Substitutions in an antibody against a (2Fe-2S) ferredoxin domain protein

The target is a (2Fe-2S) ferredoxin domain-containing protein from Myxococcota, possibly one domain of a longer sequence.

Target sequence: MAAMTERKRFQILVCDGPSCGITHESETLVEHIEGRLDKEAALQGRAECAALTCFGRCDEGPNLMIRELAPGEDGSTEPDFDLLYGVRGLYLGVDQAKVDRVLDSHVAKDEAVEAWVESYE

Starting binder, an antibody Fv with heavy chain (H:) and light chain (L:), each numbered straight through from its first residue: VH: QVQLQQSGPELVKPGVSVKISCKASGYDFTRHSIYWVKQRPGQGLEWIGWIRPNTGATKYNEKFKGKATLTADTSSSTASMQLSSLTSEDSAVYFCARRGFVGLDYWGQGTSVTVSS VL: DIVLTQSPASLAVSLGQRATISCRASESLSYKTNSFVNWYQQKPGQPPKLLIYRASKLESGIPARFSGSGSRTDFTLTINPVEADDVATYYCQQSYMGPRTFGSGTKLEIK

Predicted structure:
Amino acid sequence: MAAMTERKRFQILVCDGPSCGITHESETLVEHIEGRLDKEAALQGRAECAALTCFGRCDEGPNLMIRELAPGEDGSTEPDFDLLYGVRGLYLGVDQAKVDRVLDSHVAKDEAVEAWVESYE
Amino acid sequence: QVQLQQSGPELVKPGVSVKISCKASGYDFTRHSIYWVKQRPGQGLEWIGWIRPNTGATKYNEKFKGKATLTADTSSSTASMQLSSLTSEDSAVYFCARRGFVGLDYWGQGTSVTVSS
Amino acid sequence: DIVLTQSPASLAVSLGQRATISCRASESLSYKTNSFVNWYQQKPGQPPKLLIYRASKLESGIPARFSGSGSRTDFTLTINPVEADDVATYYCQQSYMGPRTFGSGTKLEIK
């Protein structure tokens, strides 16, 4: 049973709206994320990157969200926004260094970066 | 419960500065941006800017650059806005508000600033 | 800046009837399947209160008699049935592009 413990799979959502989403910096971040997911053993099979229309937080961006995928869930498509409400995984104003920390901790180790992750409680 | 308590009304002369405080309680102050909003009679609501308390990062509506300065003190859970070089156009009620996931979910009671000769 | 024009500027509605408030944007507020319009209620002497987010989603604790609809540039807040507690000014607000802007406001009164 312990050997059968499956690692969580995550979706990495990047805002792609015209004012906050895939800007030139957001596009660079997406390329960086996808490169690491494709090449690093600690991240392979752990996450899928998808675009999300907009969190409504564009002026606090660039923004990304980490959420846990259900077993068998396709992480390559935009989820219903209602699934995101209250999920503890939103990171605002990220740069490459922050993205790397989030990938290494929240995705690779299932440990949210407590100092940065938004709280809704 | 989440509460934002603002400082009291200000009656001041043109040309001076004022500082409005917004003390947060009932949540982790470092985890939410604080937005500032101006309301003049007949003018509706205008966004001034926001501050992210954990980093001190700010963003301003261009209209308010040079007018408003936003700060936050995490040890006292207090956000502040300084308004400089006051004119009659600055007479308004000013609100602080917490940014939730989808909108501004908790608001202070408002601080009236009256600039008179 | 995106301009939000509300109509009417004021309206008087009998208790139990429907109130309909319009918000028109100078540019589309929609991207893919979502529209980035919030509605706020401000009762006299109080700060604004969030009612509706993303054009049509009801904020927690808000009665189901409030609803929102619309897309692109045309959005509507509906209150049905109107109750005495609904005397307030209602603002639409966009957070889609540029500086956040609010609508001009619509004052609701009971006649």

Every structure and every effect on binding described here is a prediction model's guess, presumably a reasonable one, and none has been measured.

Problem: The first candidate changes R to S at position 99 of H:, in CDR-H3. A long, positively charged side chain gives way to a small, neutral one. What happens to the predicted binding?

Solution: The candidate is predicted to bind far more tightly, and it becomes the parent. With H:R99 the model cannot settle on a way to dock the antibody. With H:S99 it can, and the serine lies at the edge of target R57, E60 and Y120, touching each only lightly. Since the serine itself does so little, the gain probably comes from removing a bulky charged group rather than from any strong new contact.

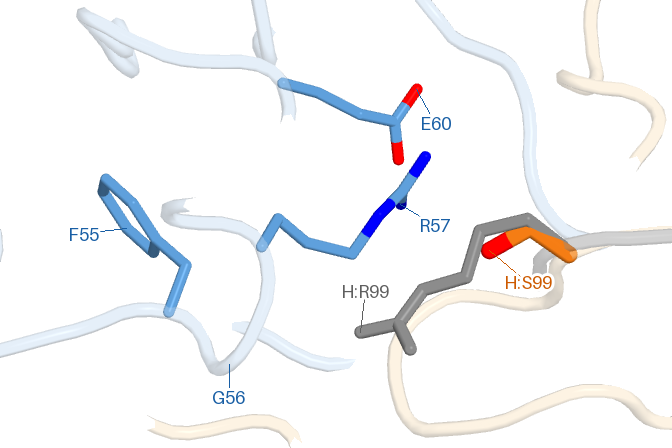
Close-up of R to S at position 99 of H:, with the old side chain gray, the new one orange, and target residues F55, G56, R57 and E60 blue. The close-ups each come from a single predicted structure, whose polar contacts are dashed; the text follows the consensus of the predictions, so the two can differ.

Problem: Now turn to CDR-L2 and make the substitution R to S at position 54 of L:. Again arginine becomes serine. Does the same exchange have the same effect here?

Solution: No. This candidate is predicted to diminish binding, and the parent stays. L:R54 lies against target F81 and forms a salt bridge with target D82. L:S54 has only a hydrogen bond to target Y85. Elsewhere H:F101 gains packing on target F55, and L:S95 on target G56, but the score still falls. The likely reason is charge: serine has none to offer the acidic D82.

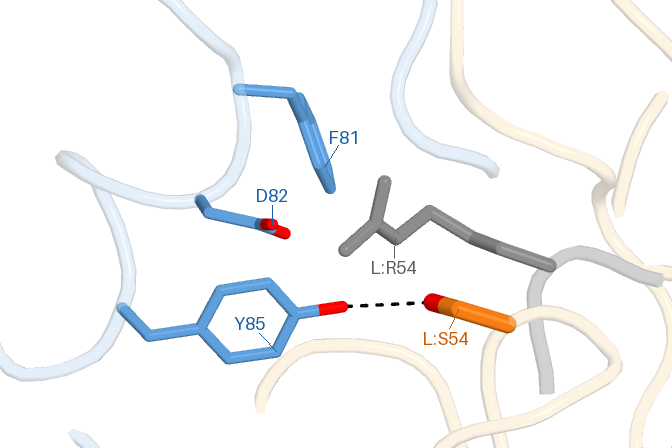
Close-up of R to S at position 54 of L:, with target residues F81, D82 and Y85.

Problem: Return to position 99 of H:, which now holds serine, and try S to W. Would a large aromatic ring find more to hold?

Solution: It scores far below the parent, which is kept. The light touches of H:S99 on target R57, E60 and Y120 are gone, because the model no longer finds a dependable placement for the antibody at all. Tryptophan is much larger than serine, so crowding is a reasonable inference.

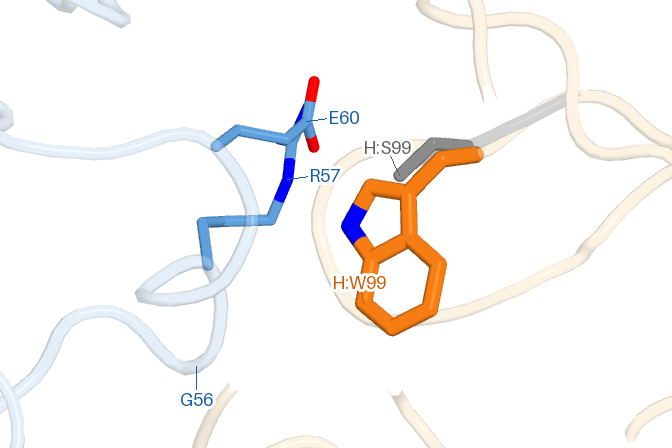
Close-up of S to W at position 99 of H:, laid onto the parent's pose, with target residues G56, R57 and E60.

Problem: Two positions along CDR-H3, the next candidate carries F to W at position 101 of H:. One aromatic residue replaces another. Is the larger one an improvement?

Solution: The modelled interface deteriorates, so phenylalanine remains. H:F101 packs against target M65, F81, L84, Y85, L90 and Y120, a largely hydrophobic group. H:W101 keeps all six and adds a hydrogen bond from its own backbone to target R57. What disappears is the packing of H:W50 on target D59. The contacts at position 101 therefore don't explain the drop; the extra bulk may disturb its surroundings.

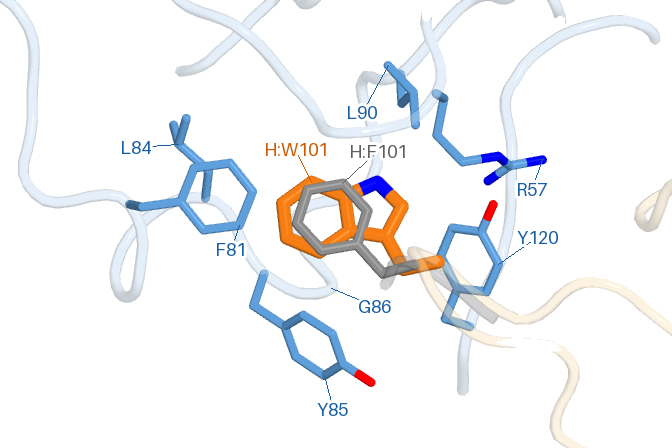
Close-up of F to W at position 101 of H:, with target residues R57, F81, L84, Y85, G86, L90 and Y120.

Problem: Keep the same position and change the chemistry altogether: F to R at position 101 of H:. Can a long, charged side chain stand in for the ring?

Solution: This substitution is predicted to destabilize the complex severely, and the parent is unchanged. None of the six packing contacts made by H:F101 can be relied on any longer, since the model loses its docked arrangement. A positive charge is poorly suited to a largely hydrophobic surrounding, which probably accounts for the loss.

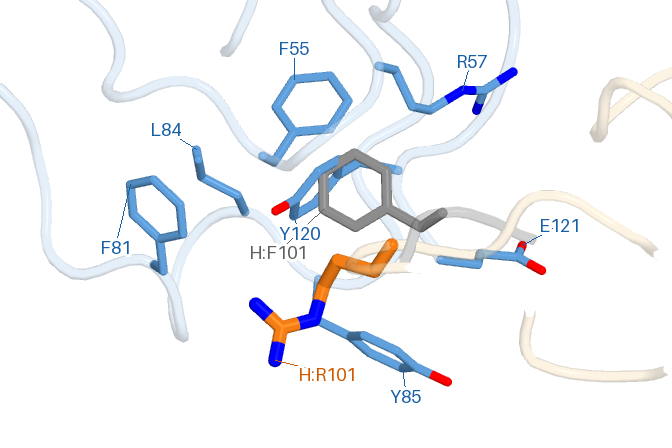
Close-up of F to R at position 101 of H:, with target residues F55, R57, F81, L84, Y85, Y120 and E121.

Problem: In CDR-H2, consider R to T at position 52 of H:. Threonine is shorter and uncharged. How much does the arginine matter?

Solution: A great deal, by this prediction: binding is expected to be far weaker, and the arginine stays. H:R52 forms a salt bridge with target E60, hydrogen-bonds to that residue's backbone, and packs on target L92. With H:T52 there is no trustworthy docked model to compare. Threonine cannot form the salt bridge, and that is the simplest explanation.

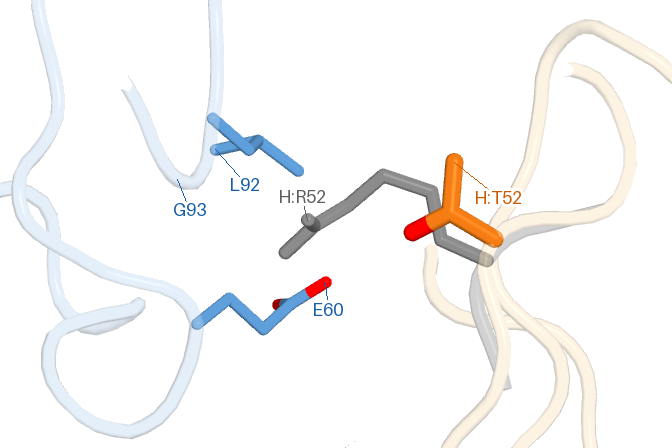
Close-up of R to T at position 52 of H:, with target residues E60, L92 and G93.

Problem: CDR-H1 also has an arginine. The candidate makes the substitution R to T at position 31 of H:. Is this one as important?

Solution: It seems so, as the candidate scores far below the parent, which holds its place. H:R31 hydrogen-bonds to the backbone of target E114 and packs on target S119, although it also sits near target R88, which has the same charge. H:T31 escapes that like charge but only grazes target E118 and S119. The shorter side chain probably gives up more in reach than it gains in relief.

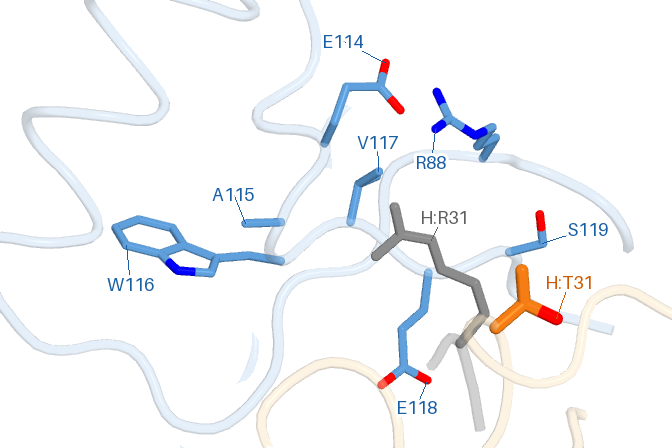
Close-up of R to T at position 31 of H:, with target residues R88, E114, A115, W116, V117, E118 and S119.

Problem: In CDR-L3, the next substitution is P to E at position 99 of L:. A rigid, uncharged residue becomes an acidic one. Does the target respond?

Solution: Hardly at all. Predicted binding is about the same, and the parent is retained. L:P99 has no lasting contact with the target, and L:E99 makes only a faint one with target D59. Both of those are acidic, so there is little reason to expect an attraction.

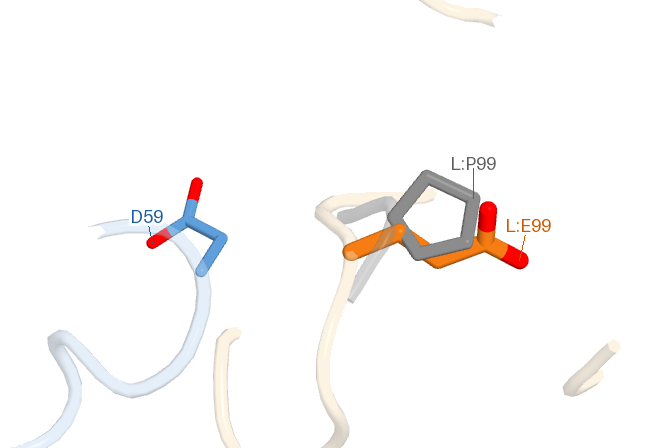
Close-up of P to E at position 99 of L:, with target residue D59.

Problem: Position 99 of H: comes up once more, this time as S to H. Histidine is smaller than tryptophan and can hydrogen-bond. Is it a good compromise?

Solution: It is predicted to bind more weakly than the parent, so serine stays. Yet H:H99 has more contacts of its own than H:S99: hydrogen bonds to target R57 and to the backbone of target G56, and packing on R57. There are other gains, namely H:S33 to target R57, the backbone of H:F101 to target Y120, and a salt bridge from L:K32 to target D16. Against these, H:H32 loses its packing on Y120, L:N34 its packing on target F81, and the backbone of H:G100 its hydrogen bond to R57. The tally doesn't settle the matter, but a larger side chain may push its neighbours out of place.

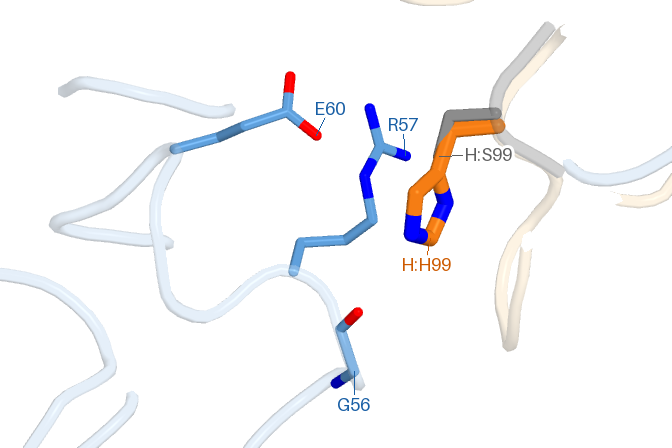
Close-up of S to H at position 99 of H:, with target residues G56, R57 and E60.

Problem: Back in CDR-L3, what follows from Y to R at position 96 of L:?

Solution: Predicted binding collapses to far below the parent's level, and tyrosine is kept. L:Y96 packs on target C54. With L:R96 the model offers no docked arrangement to trust. Losing one packing contact seems a small cause for so large a drop, so the contacts explain it only in part; arginine's charge and lack of an aromatic ring may both count against it.

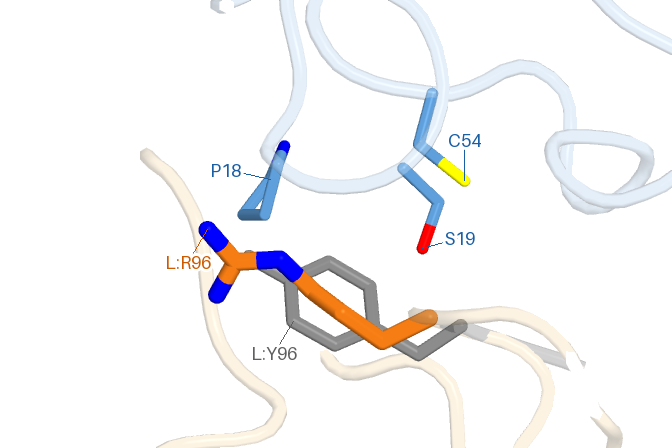
Close-up of Y to R at position 96 of L:, with target residues P18, S19 and C54.

Problem: Histidine has a ring, though a polar one. Can it replace phenylalanine, F to H, at position 101 of H:?

Solution: It cannot, according to the model, which puts this candidate far below the parent. H:F101 keeps its place, with its packing on target M65, F81, L84, Y85, L90 and Y120. H:H101 leaves the antibody without a settled position on the target. A ring alone is apparently not enough, and polarity is the probable obstacle.

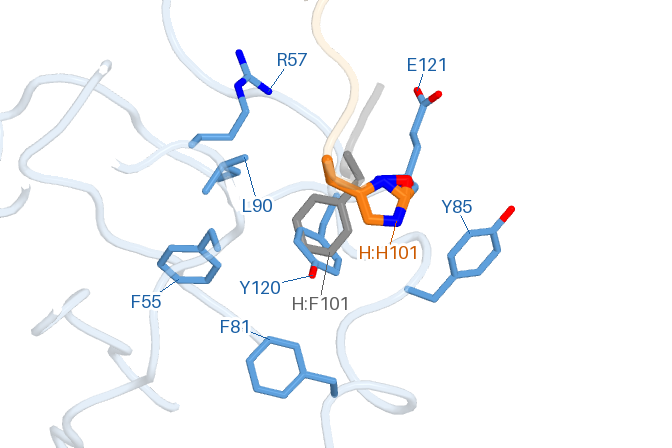
Close-up of F to H at position 101 of H:, with target residues F55, R57, F81, Y85, L90, Y120 and E121.

Problem: Threonine has been tried at position 52 of H:. What about R to K, which keeps the positive charge?

Solution: The candidate is predicted to bind more weakly, though the loss is milder than with threonine, and the parent stands. H:K52 preserves the salt bridge with target E60 and the packing on target L92. It lacks the arginine's hydrogen bond to the backbone of E60. H:S99 gains a hydrogen bond to target R57, which does not rescue the score. Charge appears to supply much of what is needed here, and the missing hydrogen bond may be the remainder.

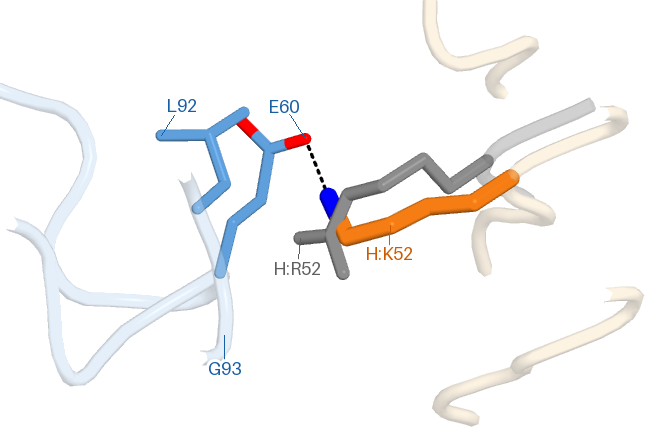
Close-up of R to K at position 52 of H:, with target residues E60, L92 and G93.

Problem: In CDR-H1, the substitution is S to Y at position 33 of H:. Tyrosine keeps a hydroxyl group and adds a ring. Is that a bonus?

Solution: Far from it: the complex is predicted to be strongly destabilized, and serine remains. H:S33 hydrogen-bonds to target E60. With H:Y33 the model has no reliable docking to show. The hydroxyl is still present, so size is the more likely culprit.

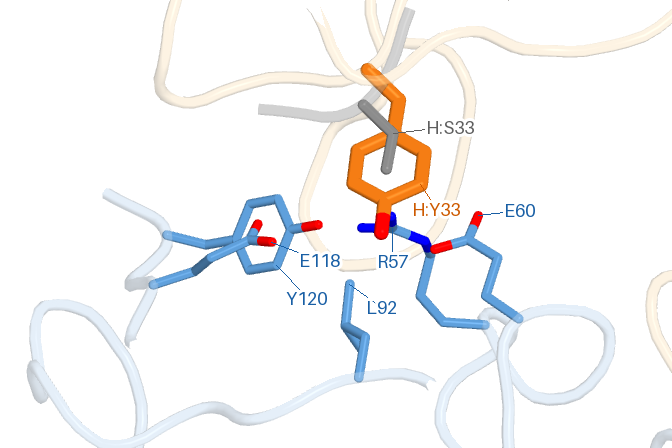
Close-up of S to Y at position 33 of H:, with target residues R57, E60, L92, E118 and Y120.

Problem: One more charge is tested at position 101 of H:, now a negative one: F to E. Does the sign make a difference?

Solution: Not a helpful one. This candidate scores far below the parent, and phenylalanine is retained. As with arginine and histidine, the packing of H:F101 on its six target residues is replaced by no dependable pose. Glutamate is charged and has no ring, so it is presumably a poor match for hydrophobic neighbours.

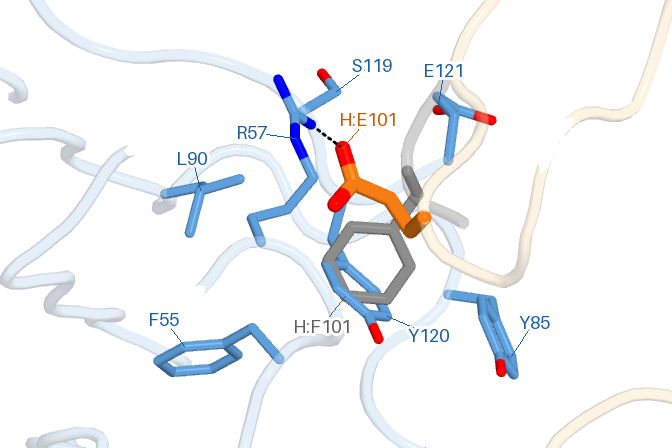
Close-up of F to E at position 101 of H:, with target residues F55, R57, Y85, L90, S119, Y120 and E121.

Problem: CDR-L1 also has a phenylalanine. The candidate makes the substitution F to N at position 36 of L:. Is this aromatic residue as hard to replace?

Solution: Here the modelled interface improves, and the candidate becomes the new parent. L:F36 packs on target C54, F55, G56 and F81. L:N36 keeps the first three, gives up F81, and adds a hydrogen bond to the backbone of C54. H:S99 now hydrogen-bonds to target R57, H:F101 packs on F55, and L:Y31 on target G17. There are costs: the salt bridges of L:K32 with target E78 and L:R54 with target D82, and the packing of L:N34 on F81. Asparagine's polar side chain can hydrogen-bond where phenylalanine's cannot, which may be part of the gain.

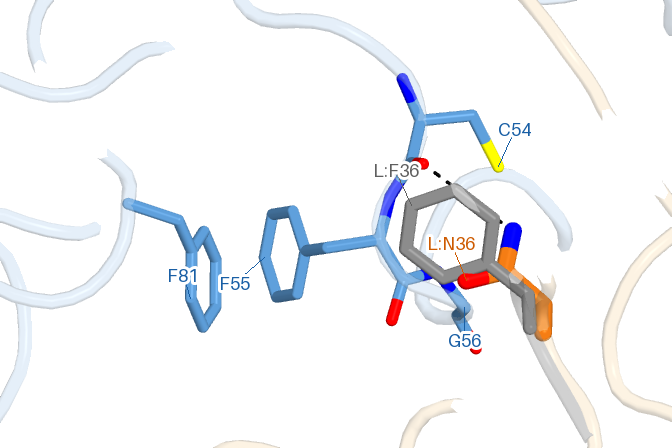
Close-up of F to N at position 36 of L:, with target residues C54, F55, G56 and F81.

Problem: With L:N36 in the parent, try V to L at position 102 of H:, in CDR-H3. Does slightly more hydrophobic bulk help?

Solution: It is predicted to diminish binding, and valine stays. H:V102 packs on target F55 and F81; H:L102 does the same and reaches target Y85 as well. Meanwhile L:K57 loses its salt bridge with target D82. More local packing has not meant a better score, and the lost salt bridge may be part of the reason.

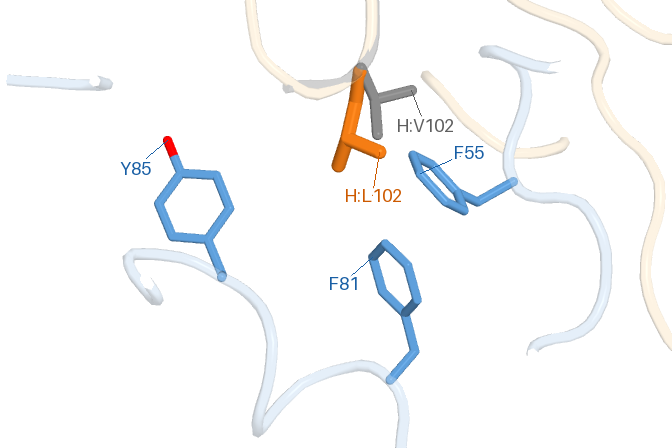
Close-up of V to L at position 102 of H:, with target residues F55, F81 and Y85.

Problem: The next candidate changes Y to E at position 53 of L:, a framework residue directly before L:R54. Can a residue outside the CDRs matter?

Solution: It can, on this evidence: the substitution is predicted to boost binding, and the candidate replaces the parent. L:Y53 makes only slight contact with target Y85, while L:E53 hydrogen-bonds to it. Nearby, L:R54 regains its salt bridge with target D82 and adds a hydrogen bond to Y85, on which L:K57 now packs. Three salt bridges are lost: H:R31 with target E114, L:K57 with D82, and L:R100 with target E60. The better contacts around Y85 plausibly outweigh them.

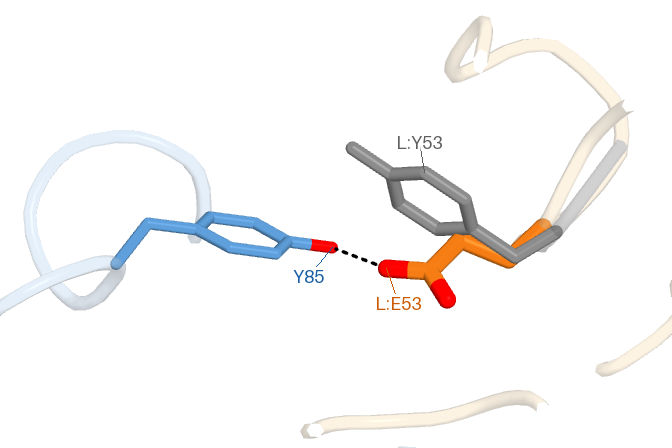
Close-up of Y to E at position 53 of L:, with target residue Y85.

This last candidate is the overall best. It carries three substitutions, H:R99S, L:F36N and L:Y53E, and is predicted to bind far more tightly than the starting antibody.

Final binder, heavy chain then light chain: VH: QVQLQQSGPELVKPGVSVKISCKASGYDFTRHSIYWVKQRPGQGLEWIGWIRPNTGATKYNEKFKGKATLTADTSSSTASMQLSSLTSEDSAVYFCARSGFVGLDYWGQGTSVTVSS VL: DIVLTQSPASLAVSLGQRATISCRASESLSYKTNSNVNWYQQKPGQPPKLLIERASKLESGIPARFSGSGSRTDFTLTINPVEADDVATYYCQQSYMGPRTFGSGTKLEIK

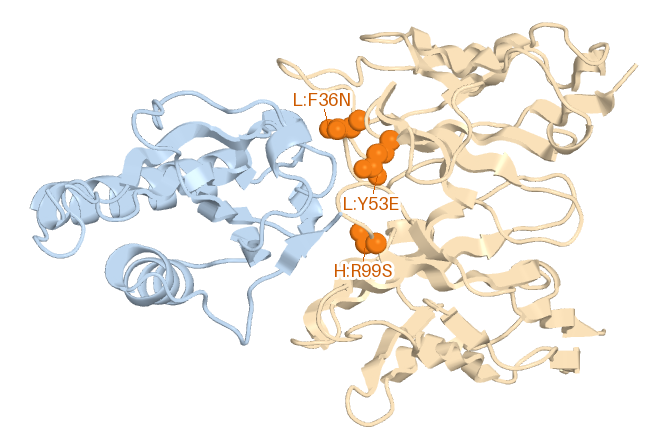
The whole final complex, with the target pale blue, the binder pale orange, and the side chains that differ from the start shown as orange spheres.

What, then, does this target want from a binder? The predictions favor phenylalanine at position 101 of H:, set among target F55, M65, F81, L84, Y85, L90 and Y120. Tryptophan costs something there, while arginine, histidine and glutamate cost far more. They favor arginine at position 52 of H:, facing target E60; lysine is a weaker substitute and threonine a poor one. Arginine is also preferred to threonine at position 31 of H:, where it hydrogen-bonds to the backbone of E114, A115 and V117 in the final model, and to serine at position 54 of L:, beside F81 and D82.

Small residues suit the heavy chain near R57 and E60. Serine does better than arginine, tryptophan or histidine at position 99, and better than tyrosine at position 33. On the light chain, asparagine at position 36 and glutamate at position 53 are favored over the aromatic residues they replace, tyrosine at position 96 is favored over arginine, and position 99 seems indifferent to the one change tried.

What to avoid is polar or charged groups at position 101 of H:, bulk at positions 33 and 99 of H:, and the loss of positive charge opposite E60 and D82. Counting contacts is not a safe guide either, since some candidates gain them and still score lower. Each of these lessons rests on only a few computed comparisons, and whether any of these antibodies really binds is unknown.